User: The surface I'm asking about is a patch of strands and loops on the DNA polymerase V autoproteolytic subunit from a Dadabacteria bacterium, covered by an antibody Fv. These are the sequences, with each antibody chain numbered sequentially.
Target: MRVSEIGVLDPSYNISLPLAKVRIPCGTGFPSPADDYLEERLDLNKLLIKHPAATYYARAEGDSMTGAGIFPGDILIVDKAIDEIRDRVIVAWLNGEFLVKRYYIDNRLGKVYLVSENPKYYPQEITPEMDFMIWGVVTYNIHKL
Starting antibody: VH: EVQLQESGPSLVKPSQTLSLTCSVTGDLLTHQPWSWIRKFPGNKLEYMGYIRSPRRTFYHPSLKSRISITRDTSKNQHYLQLSSVTTEDTATYYCANFPLKYWGEGTLVTVSA VL: DIVLTQSPATLSVTPGDSVSLSCRASQSVGTELHWYQQKSHESPRLLIKYVDTLKSGIPSRFSGSGSGTDFTLSINSVETEDFGMYFCQQSKTKLFTFGGGTKLEIK

A model of the two together, with the target as the first chain:
């Protein structure tokens, strides 16, 4: 999966949204208005942006991460300040391109792989001869229905 | 845990080449960029440059004619060479990863006749 | 080259005091500004990355703020282990540069 766009987020723009804290039963007849139970408000910037100075957005392109729930055109929230990258979905530079893949370390073989979340694609081994850099960790995706 | 250790001579004569080795142990960080930094007497820190995969280097412009950063991935080692040294190159030399999260212990190199 | 100017050069305080250390850049570094601590005979230690992100294991009494050209490291209720040198560093350009440092010492 490739990245078609990278940008900065504006954490100073705040919109609080209602959050329902009451579980809505499935299979009940006519739902009660959830508005009667709205006790808390949610700021999506505060939810999505843990490290404001280090958080960016990226737009996903291609289908190699659909098994992780990332689809073409999704907006990815990318955090450059996260140190723990093992088994995380990352944005990486590889041989002239920005890619979205899962970072996997095979400790027994001492090898690093970029893993697609789609059976159509093979894992990519990262060798010392490759032009490789990790840019950041993907924490959320925004998928338009 | 990642560990970095500098080694090399502590005394170098003017006009000679300073050669240092950085040995890396710990997790699989062989694909990370590796940096060299020095601290002069008087607490001035200077970023000297880095090497990253495959063999891409960046050097401080003032050092570009004298500096070489290389690596041996089979030994998990990185090397600094600084040619034609003067007493102004006396400093504590550190290796570090990129973006300077893990630092070696540092080694003092004195350039003196 | 991006020059980082730290002030004051020396800051003398009593344990329990709260302090602020300044770092000013000669041109904008956006949010690519980091803080290090160095105690005598030790290597530099990363405290804060990207202006305000505490490195794992760093006490919450440390905090950072600022953007562009003006940045601050704050220590709320200084402890005896906090005395030493503090450096800012920018990563906006490939040529990383460091500030001249602020020495935090016991009064």
């Amino acid at each position: 999966m490739r990245v078609s766009e990278i940008g900065v987020l504006d954490p100073s723009y705040n919109i609080s949204l209602p959050l329902a804290k009451v579980r809505i039963p499935c299979g009940t007849g006519f739902p009660s208005p959830a508005d009667d139970y709205l006790e808390e408000r949610l700021d999506l910037n505060k939810l999505l942006i843990k490290h404001p100075a280090a958080t960016y957005y990226a737009r996903a392109e291609g289908d190699s991460m659909t098994g992780a729930g990332i689809f073409p055109g999704d907006i990815l929230i990318v955090d450059k300040a996260i140190d723990e990258i093992r088994d995380r979905v990352i944005v990486a530079w590889l041989n002239g391109e920005f890619l979205v893949k899962r970072y996997y370390i095979d400790n027994r073989l001492g090898k690093v792989y970029l893993v697609s979340e789609n059976p159509k694609y093979y894992p990519q081994e990262i060798t010392p001869e490759m032009d490789f850099m990790i840019w950041g960790v993907v924490t959320y995706n925004i998928h338009k229905l | 845990e990642v560990q970095l250790q500098e080694s090399g001579p502590s005394l170098v004569k003017p006009s000679q080449t300073l050669s240092l080795t950085c040995s890396v142990t710990g997790d699989l960080l062989t694909h990370q960029p590796w940096s060299w930094i020095r601290k002069f007497p008087g607490n001035k820190l200077e970023y000297m440059g880095y090497i990253r995969s495959p063999r891409r280097t960046f050097y401080h412009p003032s050092l570009k004619s004298r500096i070489s950063i290389t690596r041996d991935t089979s030994k998990n080692q990185h090397y600094l060479q600084l040619s034609s040294v003067t007493t102004e190159d006396t400093a504590t030399y550190y290796c570090a990863n990129f973006p300077l999260k893990y630092w070696g212990e540092g080694t003092l190199v004195t350039v003196s006749a | 080259d991006i020059v980082l100017t730290q002030s004051p050069a020396t800051l003398s305080v009593t344990p329990g005091d709260s302090v602020s250390l300044s770092c000013r850049a000669s041109q904008s570094v956006g949010t690519e500004l980091h803080w290090y601590q160095q105690k005598s005979h030790e290597s530099p230690r990363l405290l804060i990355k990207y202006v305000d992100t505490l490195k794992s294991g760093i006490p919450s009494r440390f905090s950072g703020s600022g953007s562009g050209t003006d940045f601050t490291l704050s220590i709320n209720s200084v402890e005896t282990e906090d005395f030493g040198m503090y450096f800012c560093q920018q990563s906006k350009t490939k040529l990383f540069t460091f500030g001249g440092g602020t020495k935090l010492e016991i009064k």
What does each chain cover?

Model: The heavy chain (HC) lies mainly over target loop Ile126 to Asp131 and neighbouring strand residues such as Met133. The light chain (LC) covers target His51 to Ala54 and Lys80 to Asp83. Charges matter at both ends: HC Arg52 and Arg56 pair with target Asp131, HC Lys101 and LC Lys49 with target Asp83, and LC Glu32 with target Lys80. All of this, structures and binding verdicts alike, is computed; nothing here has been measured. The starting design is the first reference, and any variant predicted to be better replaces it.

User: Does HC p.Ser53Thr + LC p.Tyr50Leu sacrifice binding strength?

Model: Yes, predicted strength is sacrificed, by a large margin, and the reference stands. In the reference, HC Ser53 hydrogen-bonds to the backbone of target Pro128, and LC Tyr50 lies against target Ala53, Ala54, Lys80 and Ala81. The variant has no reliable predicted pose, so its new contacts can't be read. Leucine's lack of an aromatic ring may matter, but the two mutations aren't separated.

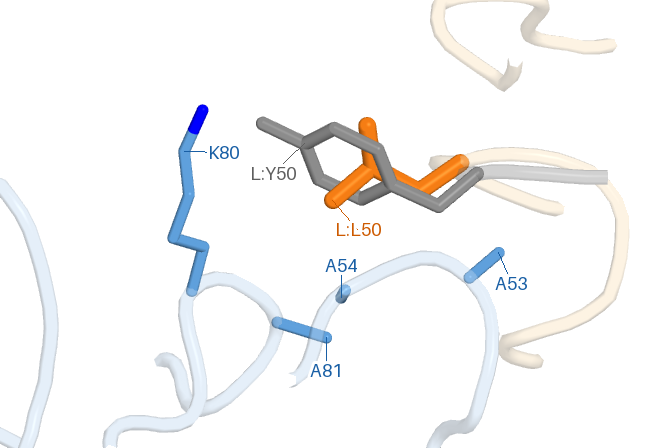
LC p.Tyr50Leu, with the old side chain in gray, the new one in orange and target Ala53, Ala54, Lys80 and Ala81 in blue. Throughout, dashed lines are the polar contacts of just the one model drawn; the discussion ignores those that don't recur across predictions.

User: Can you tell me whether binding gets worse or better with the HC p.Pro54Leu + LC p.Glu32Pro variant?

Model: Worse, most likely, and by a lot, so the reference is unchanged. HC Pro54 sits against target Glu129 and Asp131, while LC Glu32 forms a salt bridge with target Lys80. Again the model offers no trustworthy placement for the variant. Proline carries no charge, so losing the Lys80 pairing probably contributes; the share due to HC p.Pro54Leu is unknown.

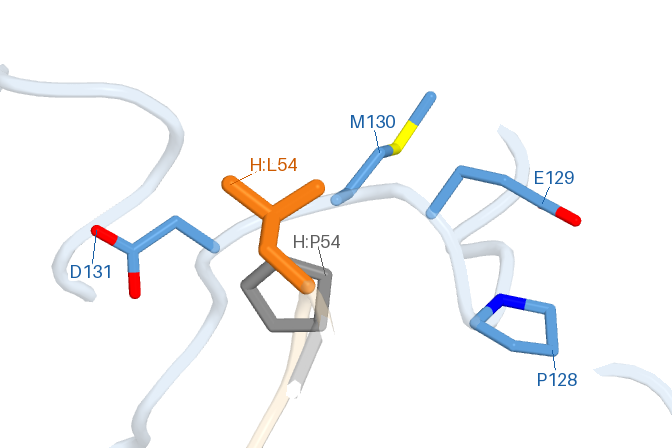
HC p.Pro54Leu beside target Pro128, Glu129, Met130 and Asp131.

User: Does the LC p.Lys49Met + LC p.Tyr50Met variant still hold onto the target as well as before?

Model: No, it is predicted to hold on far less well, and it isn't adopted. LC Lys49 contacts target Ala81, hydrogen-bonds to its backbone and forms a salt bridge with target Asp83. Its neighbour LC Tyr50 covers target Ala53, Ala54, Lys80 and Ala81. The variant's pose is too uncertain to interpret, but methionine is uncharged and can't replace the lysine's salt bridge, a likely part of the loss.

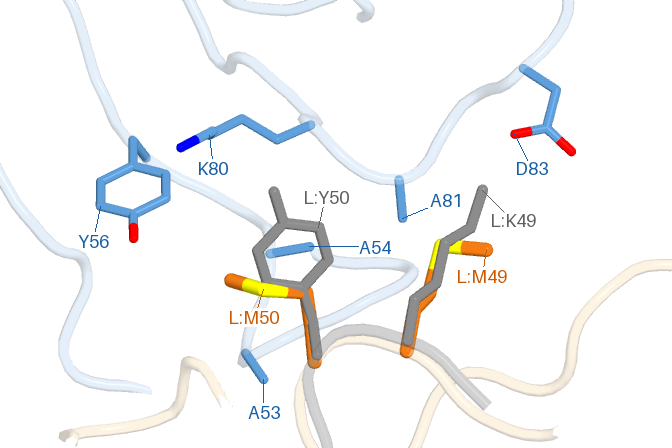
LC p.Lys49Met and LC p.Tyr50Met near target Ala53, Ala54, Tyr56, Lys80, Ala81 and Asp83.

User: Does HC p.Ser53Ile + HC p.Lys101Asn + LC p.Asp52Phe sacrifice binding strength?

Model: Yes, the computed loss is large, and the starting design remains the reference. HC Ser53 gives up its hydrogen bond to the target Pro128 backbone, since isoleucine's side chain can't form one. HC Lys101 has a salt bridge with target Asp83 that neutral asparagine can't keep. LC Asp52 has only slight contact with target Pro52 and Ala53. No dependable pose emerges, so the blame can't be divided.

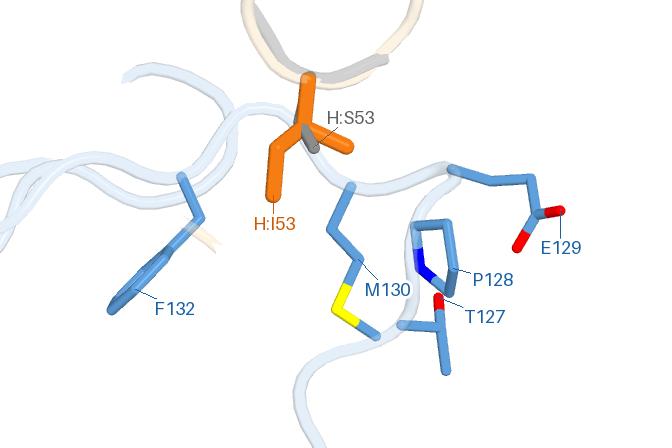
HC p.Ser53Ile beside target Thr127, Pro128, Glu129, Met130 and Phe132.

User: Is binding worse or better with the HC p.Thr30Ile + HC p.His31Ser variant?

Model: Better, most likely, and this variant becomes the reference. HC Thr30 has no steady contact, whereas HC Ile30 rests against target Val112, Ile126 and Pro128. HC His31 gives up a hydrogen bond to the Ile126 backbone and contacts with target Ile126, Thr127, Pro128 and Phe132; HC Ser31 only grazes target Tyr103, Phe132 and Ile134. HC Leu28 gains target Lys111, while HC Ser53 loses its hydrogen bond and LC Val51 its contact with target Ala53. A nonpolar side chain plausibly suits the nonpolar patch at position 30, though the pair shares the credit.

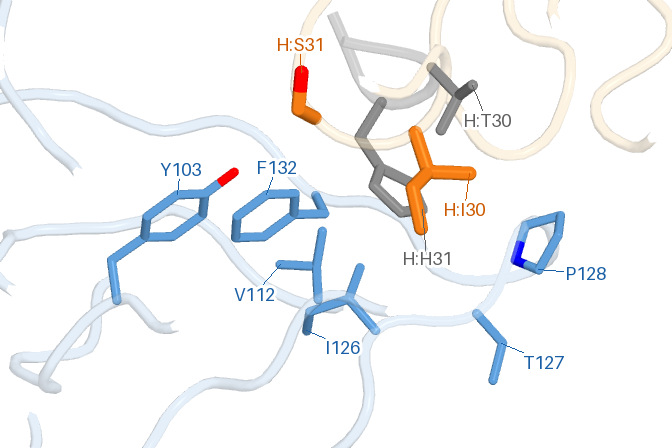
HC p.Thr30Ile and HC p.His31Ser near target Tyr103, Val112, Ile126, Thr127, Pro128 and Phe132.

User: Does the HC p.Ser53Asn + HC p.Phe98Tyr + LC p.Asp52Asn variant hold on as well as that new reference?

Model: Yes, and even better by prediction, so all three mutations are carried forward. HC Ser53 now makes only slight contacts; HC Asn53 hydrogen-bonds to the backbones of target Thr127 and Met130 and touches Pro128. HC Phe98 has no steady contact, but HC Tyr98 meets target Met133. LC Asp52 loses a faint contact with target Ala53. Asparagine's larger polar side chain may explain part of the gain, but nothing isolates it.

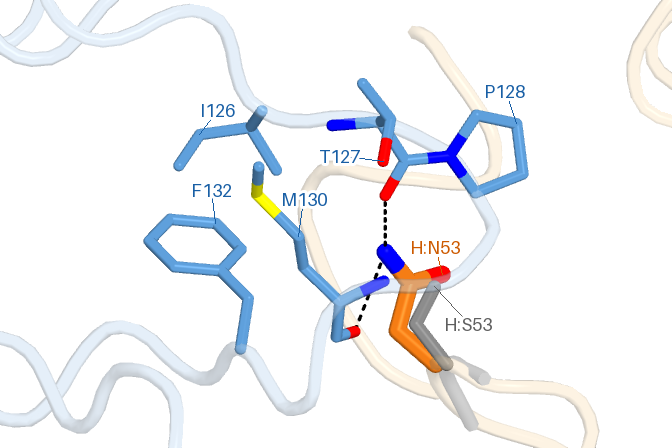
HC p.Ser53Asn beside target Ile126, Thr127, Pro128, Met130 and Phe132.

User: Does HC p.Gly26Asp + HC p.Ser31Arg + LC p.Tyr50Asn sacrifice binding strength?

Model: Yes, heavily, according to the prediction, and the reference stays. The backbone of HC Gly26 hydrogen-bonds to target Arg86; HC Asp26 has no steady contact. HC Arg31 gains target Ile85 and Tyr103, and HC Leu28 gains Ile105. LC Asn50 keeps target Ala53 and Ala54 but loses Lys80 and Ala81, as might be expected of a smaller side chain without a ring. These contacts don't fully account for so large a drop.

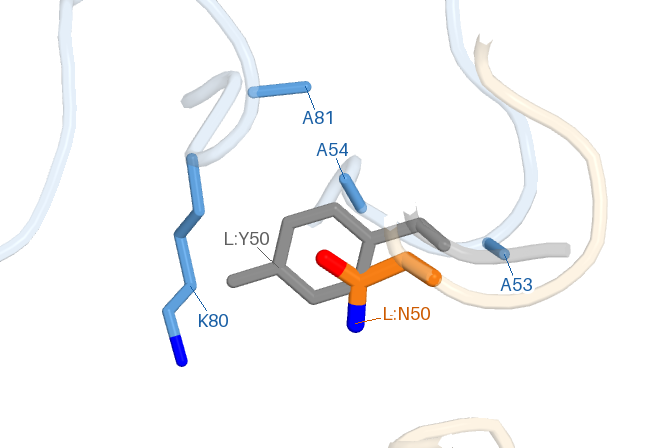
LC p.Tyr50Asn, from the triple variant, near target Ala53, Ala54, Lys80 and Ala81.

User: And HC p.Lys101Asn + LC p.Tyr50Asn: worse or better?

Model: Worse, most likely, so neither mutation is kept. HC Lys101 swaps its salt bridge with target Asp83 for a hydrogen bond, and LC Asn50 again loses target Lys80 and Ala81. LC Lys55 gains a salt bridge with Asp83, but HC Asn53 loses its hydrogen bond to the Met130 backbone and LC Lys49 its own to the Ala81 backbone. Removing a positive charge opposite Asp83 is a plausible cost, alongside the smaller residue at LC 50.

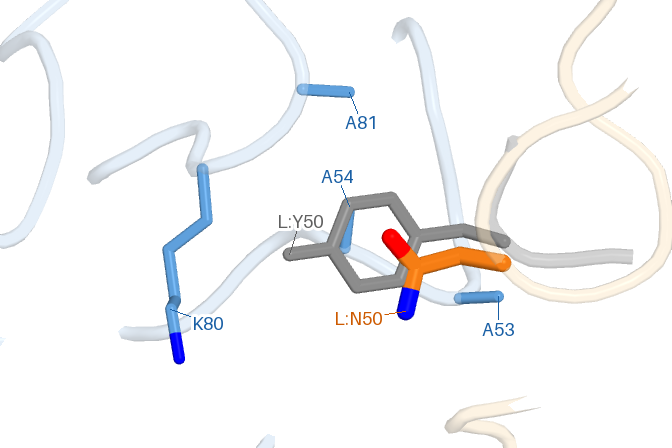
LC p.Tyr50Asn, from the double variant, near target Ala53, Ala54, Lys80 and Ala81.

User: Does the HC p.Ile30Trp + LC p.Tyr50Trp variant still hold onto the target as well as before?

Model: Yes, just as well, by prediction, but with no clear gain it doesn't replace the reference. HC Trp30 keeps target Val112 and Pro128, adds Ile126 and Thr127, and hydrogen-bonds to the Ile126 backbone. HC Leu28 also gains Val112. LC Trp50 retains all four of tyrosine's target contacts, suggesting that another large aromatic is tolerated there. Why the added heavy-chain contacts bring no benefit isn't clear.

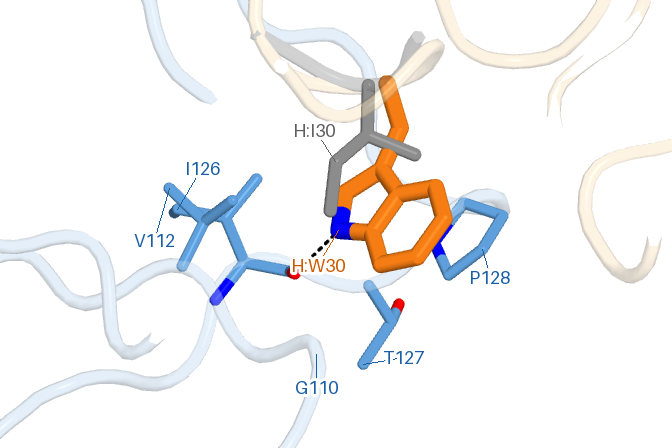
HC p.Ile30Trp near target Gly110, Val112, Ile126, Thr127 and Pro128.

User: Does HC p.Pro99Asn + LC p.Thr53Ile sacrifice binding strength?

Model: No, predicted strength improves, and both mutations enter the reference. HC Pro99 has no steady contact, and HC Asn99 makes only a slight one with target Asp83. LC Ile53 stays against target His51, just as LC Thr53 does. Such small changes don't really explain the improvement.

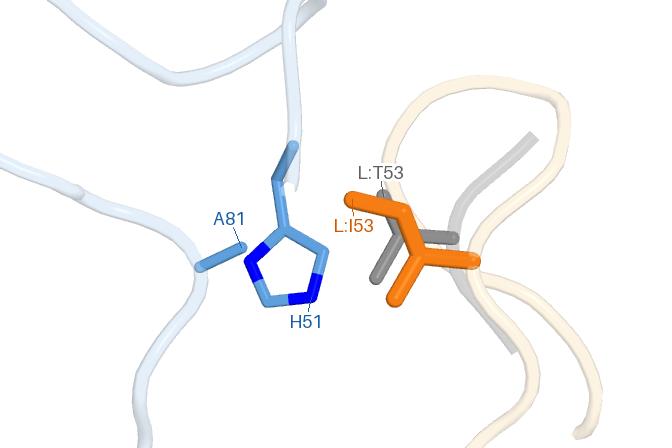
LC p.Thr53Ile beside target His51 and Ala81.

User: What about HC p.Asn53Ser + HC p.Pro54Asn: does binding get worse or better?

Model: Worse, most likely, and by a large margin; the reference holds. HC Ser53 hydrogen-bonds to the backbones of target Met130 and Phe132, rather than Thr127 and Met130, and loses Pro128. HC Asn54 gains a backbone-to-backbone hydrogen bond with Met130 and keeps contact with Met130 and Asp131, but loses Glu129. Elsewhere, LC Ile53 gains target Ala81, while HC Arg56 loses its salt bridge with Asp131 and HC Thr73 its contact with Pro128. The lost charge pairing is a likely contributor.

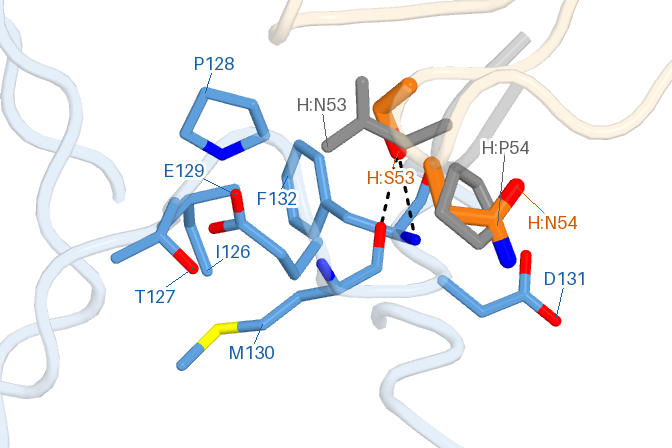
HC p.Asn53Ser and HC p.Pro54Asn, as a pair, near target Ile126 to Phe132.

User: Does the HC p.Asn53Ser + HC p.Pro54Asn + LC p.Lys55Gln variant hold on as well as the reference?

Model: No, it is expected to hold on less well, though the loss is smaller than for the pair without LC p.Lys55Gln. It is not carried forward. HC Ser53 hydrogen-bonds only to the Phe132 backbone, and HC Asn54 again misses target Glu129. LC Lys55 has no steady contact; LC Gln55 lightly meets target Asp83. Fewer hydrogen bonds from HC 53 may contribute to the loss, but the contacts don't show why it is milder.

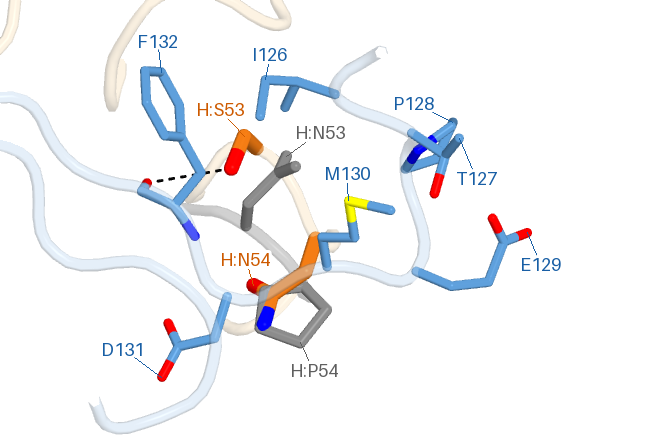
HC p.Asn53Ser and HC p.Pro54Asn, combined with LC p.Lys55Gln, near target Ile126 to Phe132.

User: Does HC p.Arg56Lys + HC p.Phe58Ile sacrifice binding strength?

Model: No, strength improves in the prediction, and both mutations join the reference. HC Lys56 preserves the salt bridge with target Asp131, as expected when one positive side chain replaces another. HC position 58 has no steady target contact before or after. The contacts therefore explain why binding could be maintained, but not why it improves.

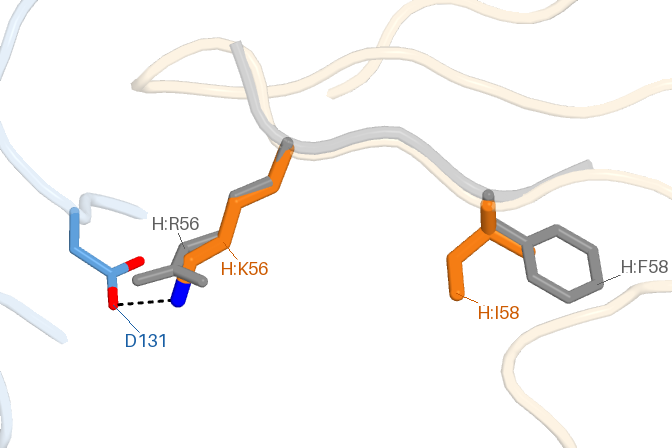
HC p.Arg56Lys and HC p.Phe58Ile, with target Asp131.

User: Can you tell me whether HC p.Tyr98Gly + LC p.Tyr50Ser makes binding worse or better?

Model: Worse, most likely, so the reference keeps both tyrosines. HC Gly98 loses target Met133, and LC Ser50 retains only a faint contact with Ala53. Nearby, LC Thr31 loses its hydrogen bond to the Ala53 backbone and LC Glu32 its salt bridge with target Lys80. Replacing two large aromatic side chains with tiny ones plausibly strips away contact, but the two effects can't be separated.

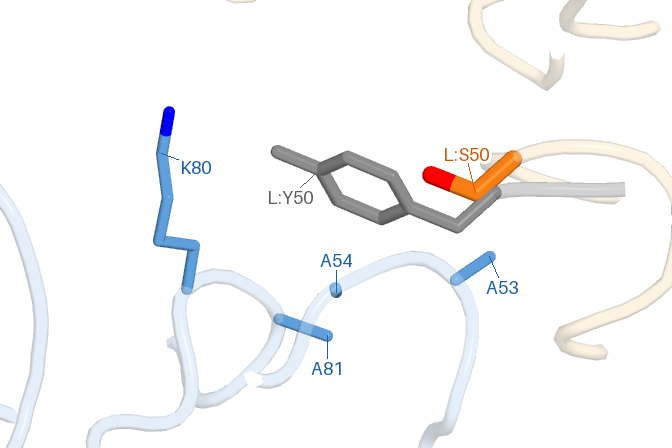
LC p.Tyr50Ser near target Ala53, Ala54, Lys80 and Ala81.

User: Which design is best overall, then?

Model: It is the reference as it now stands, predicted to bind far better than the starting antibody. It carries HC p.Thr30Ile + p.His31Ser + p.Ser53Asn + p.Arg56Lys + p.Phe58Ile + p.Phe98Tyr + p.Pro99Asn and LC p.Asp52Asn + p.Thr53Ile.
Final antibody: VH: EVQLQESGPSLVKPSQTLSLTCSVTGDLLISQPWSWIRKFPGNKLEYMGYIRNPRKTIYHPSLKSRISITRDTSKNQHYLQLSSVTTEDTATYYCANYNLKYWGEGTLVTVSA VL: DIVLTQSPATLSVTPGDSVSLSCRASQSVGTELHWYQQKSHESPRLLIKYVNILKSGIPSRFSGSGSGTDFTLSINSVETEDFGMYFCQQSKTKLFTFGGGTKLEIK

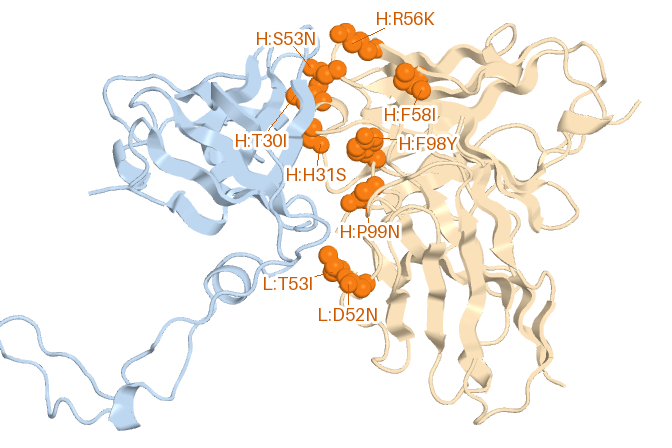
The whole final complex, with the target in pale blue, the binder in pale orange and the side chains that differ from the start as orange spheres.

User: So what does this target want from a binder?

Model: The predictions favor a large aromatic residue at LC 50, over target Ala53, Ala54, Lys80 and Ala81. Tyrosine and tryptophan hold up there, while leucine, methionine, asparagine and serine appear only in losing variants, always with other mutations. They also favor charge matching: positive at HC 101 and LC 49 toward target Asp83, positive at HC 52 and 56 toward Asp131, and negative at LC 32 toward Lys80. HC 52 is never varied, so its role rests on contacts alone.

Along target Ile126 to Met133, the favored pattern is a nonpolar residue at HC 30, asparagine at HC 53, proline at HC 54 and tyrosine at HC 98. Glycine at HC 26 also looks worth keeping for its backbone hydrogen bond to target Arg86. What to avoid is neutralizing the paired charges, shrinking LC 50, or disturbing HC 53 and 54 together. Since every variant combines mutations, these are well-supported leads rather than isolated effects, and whether any of these antibodies really binds remains unknown.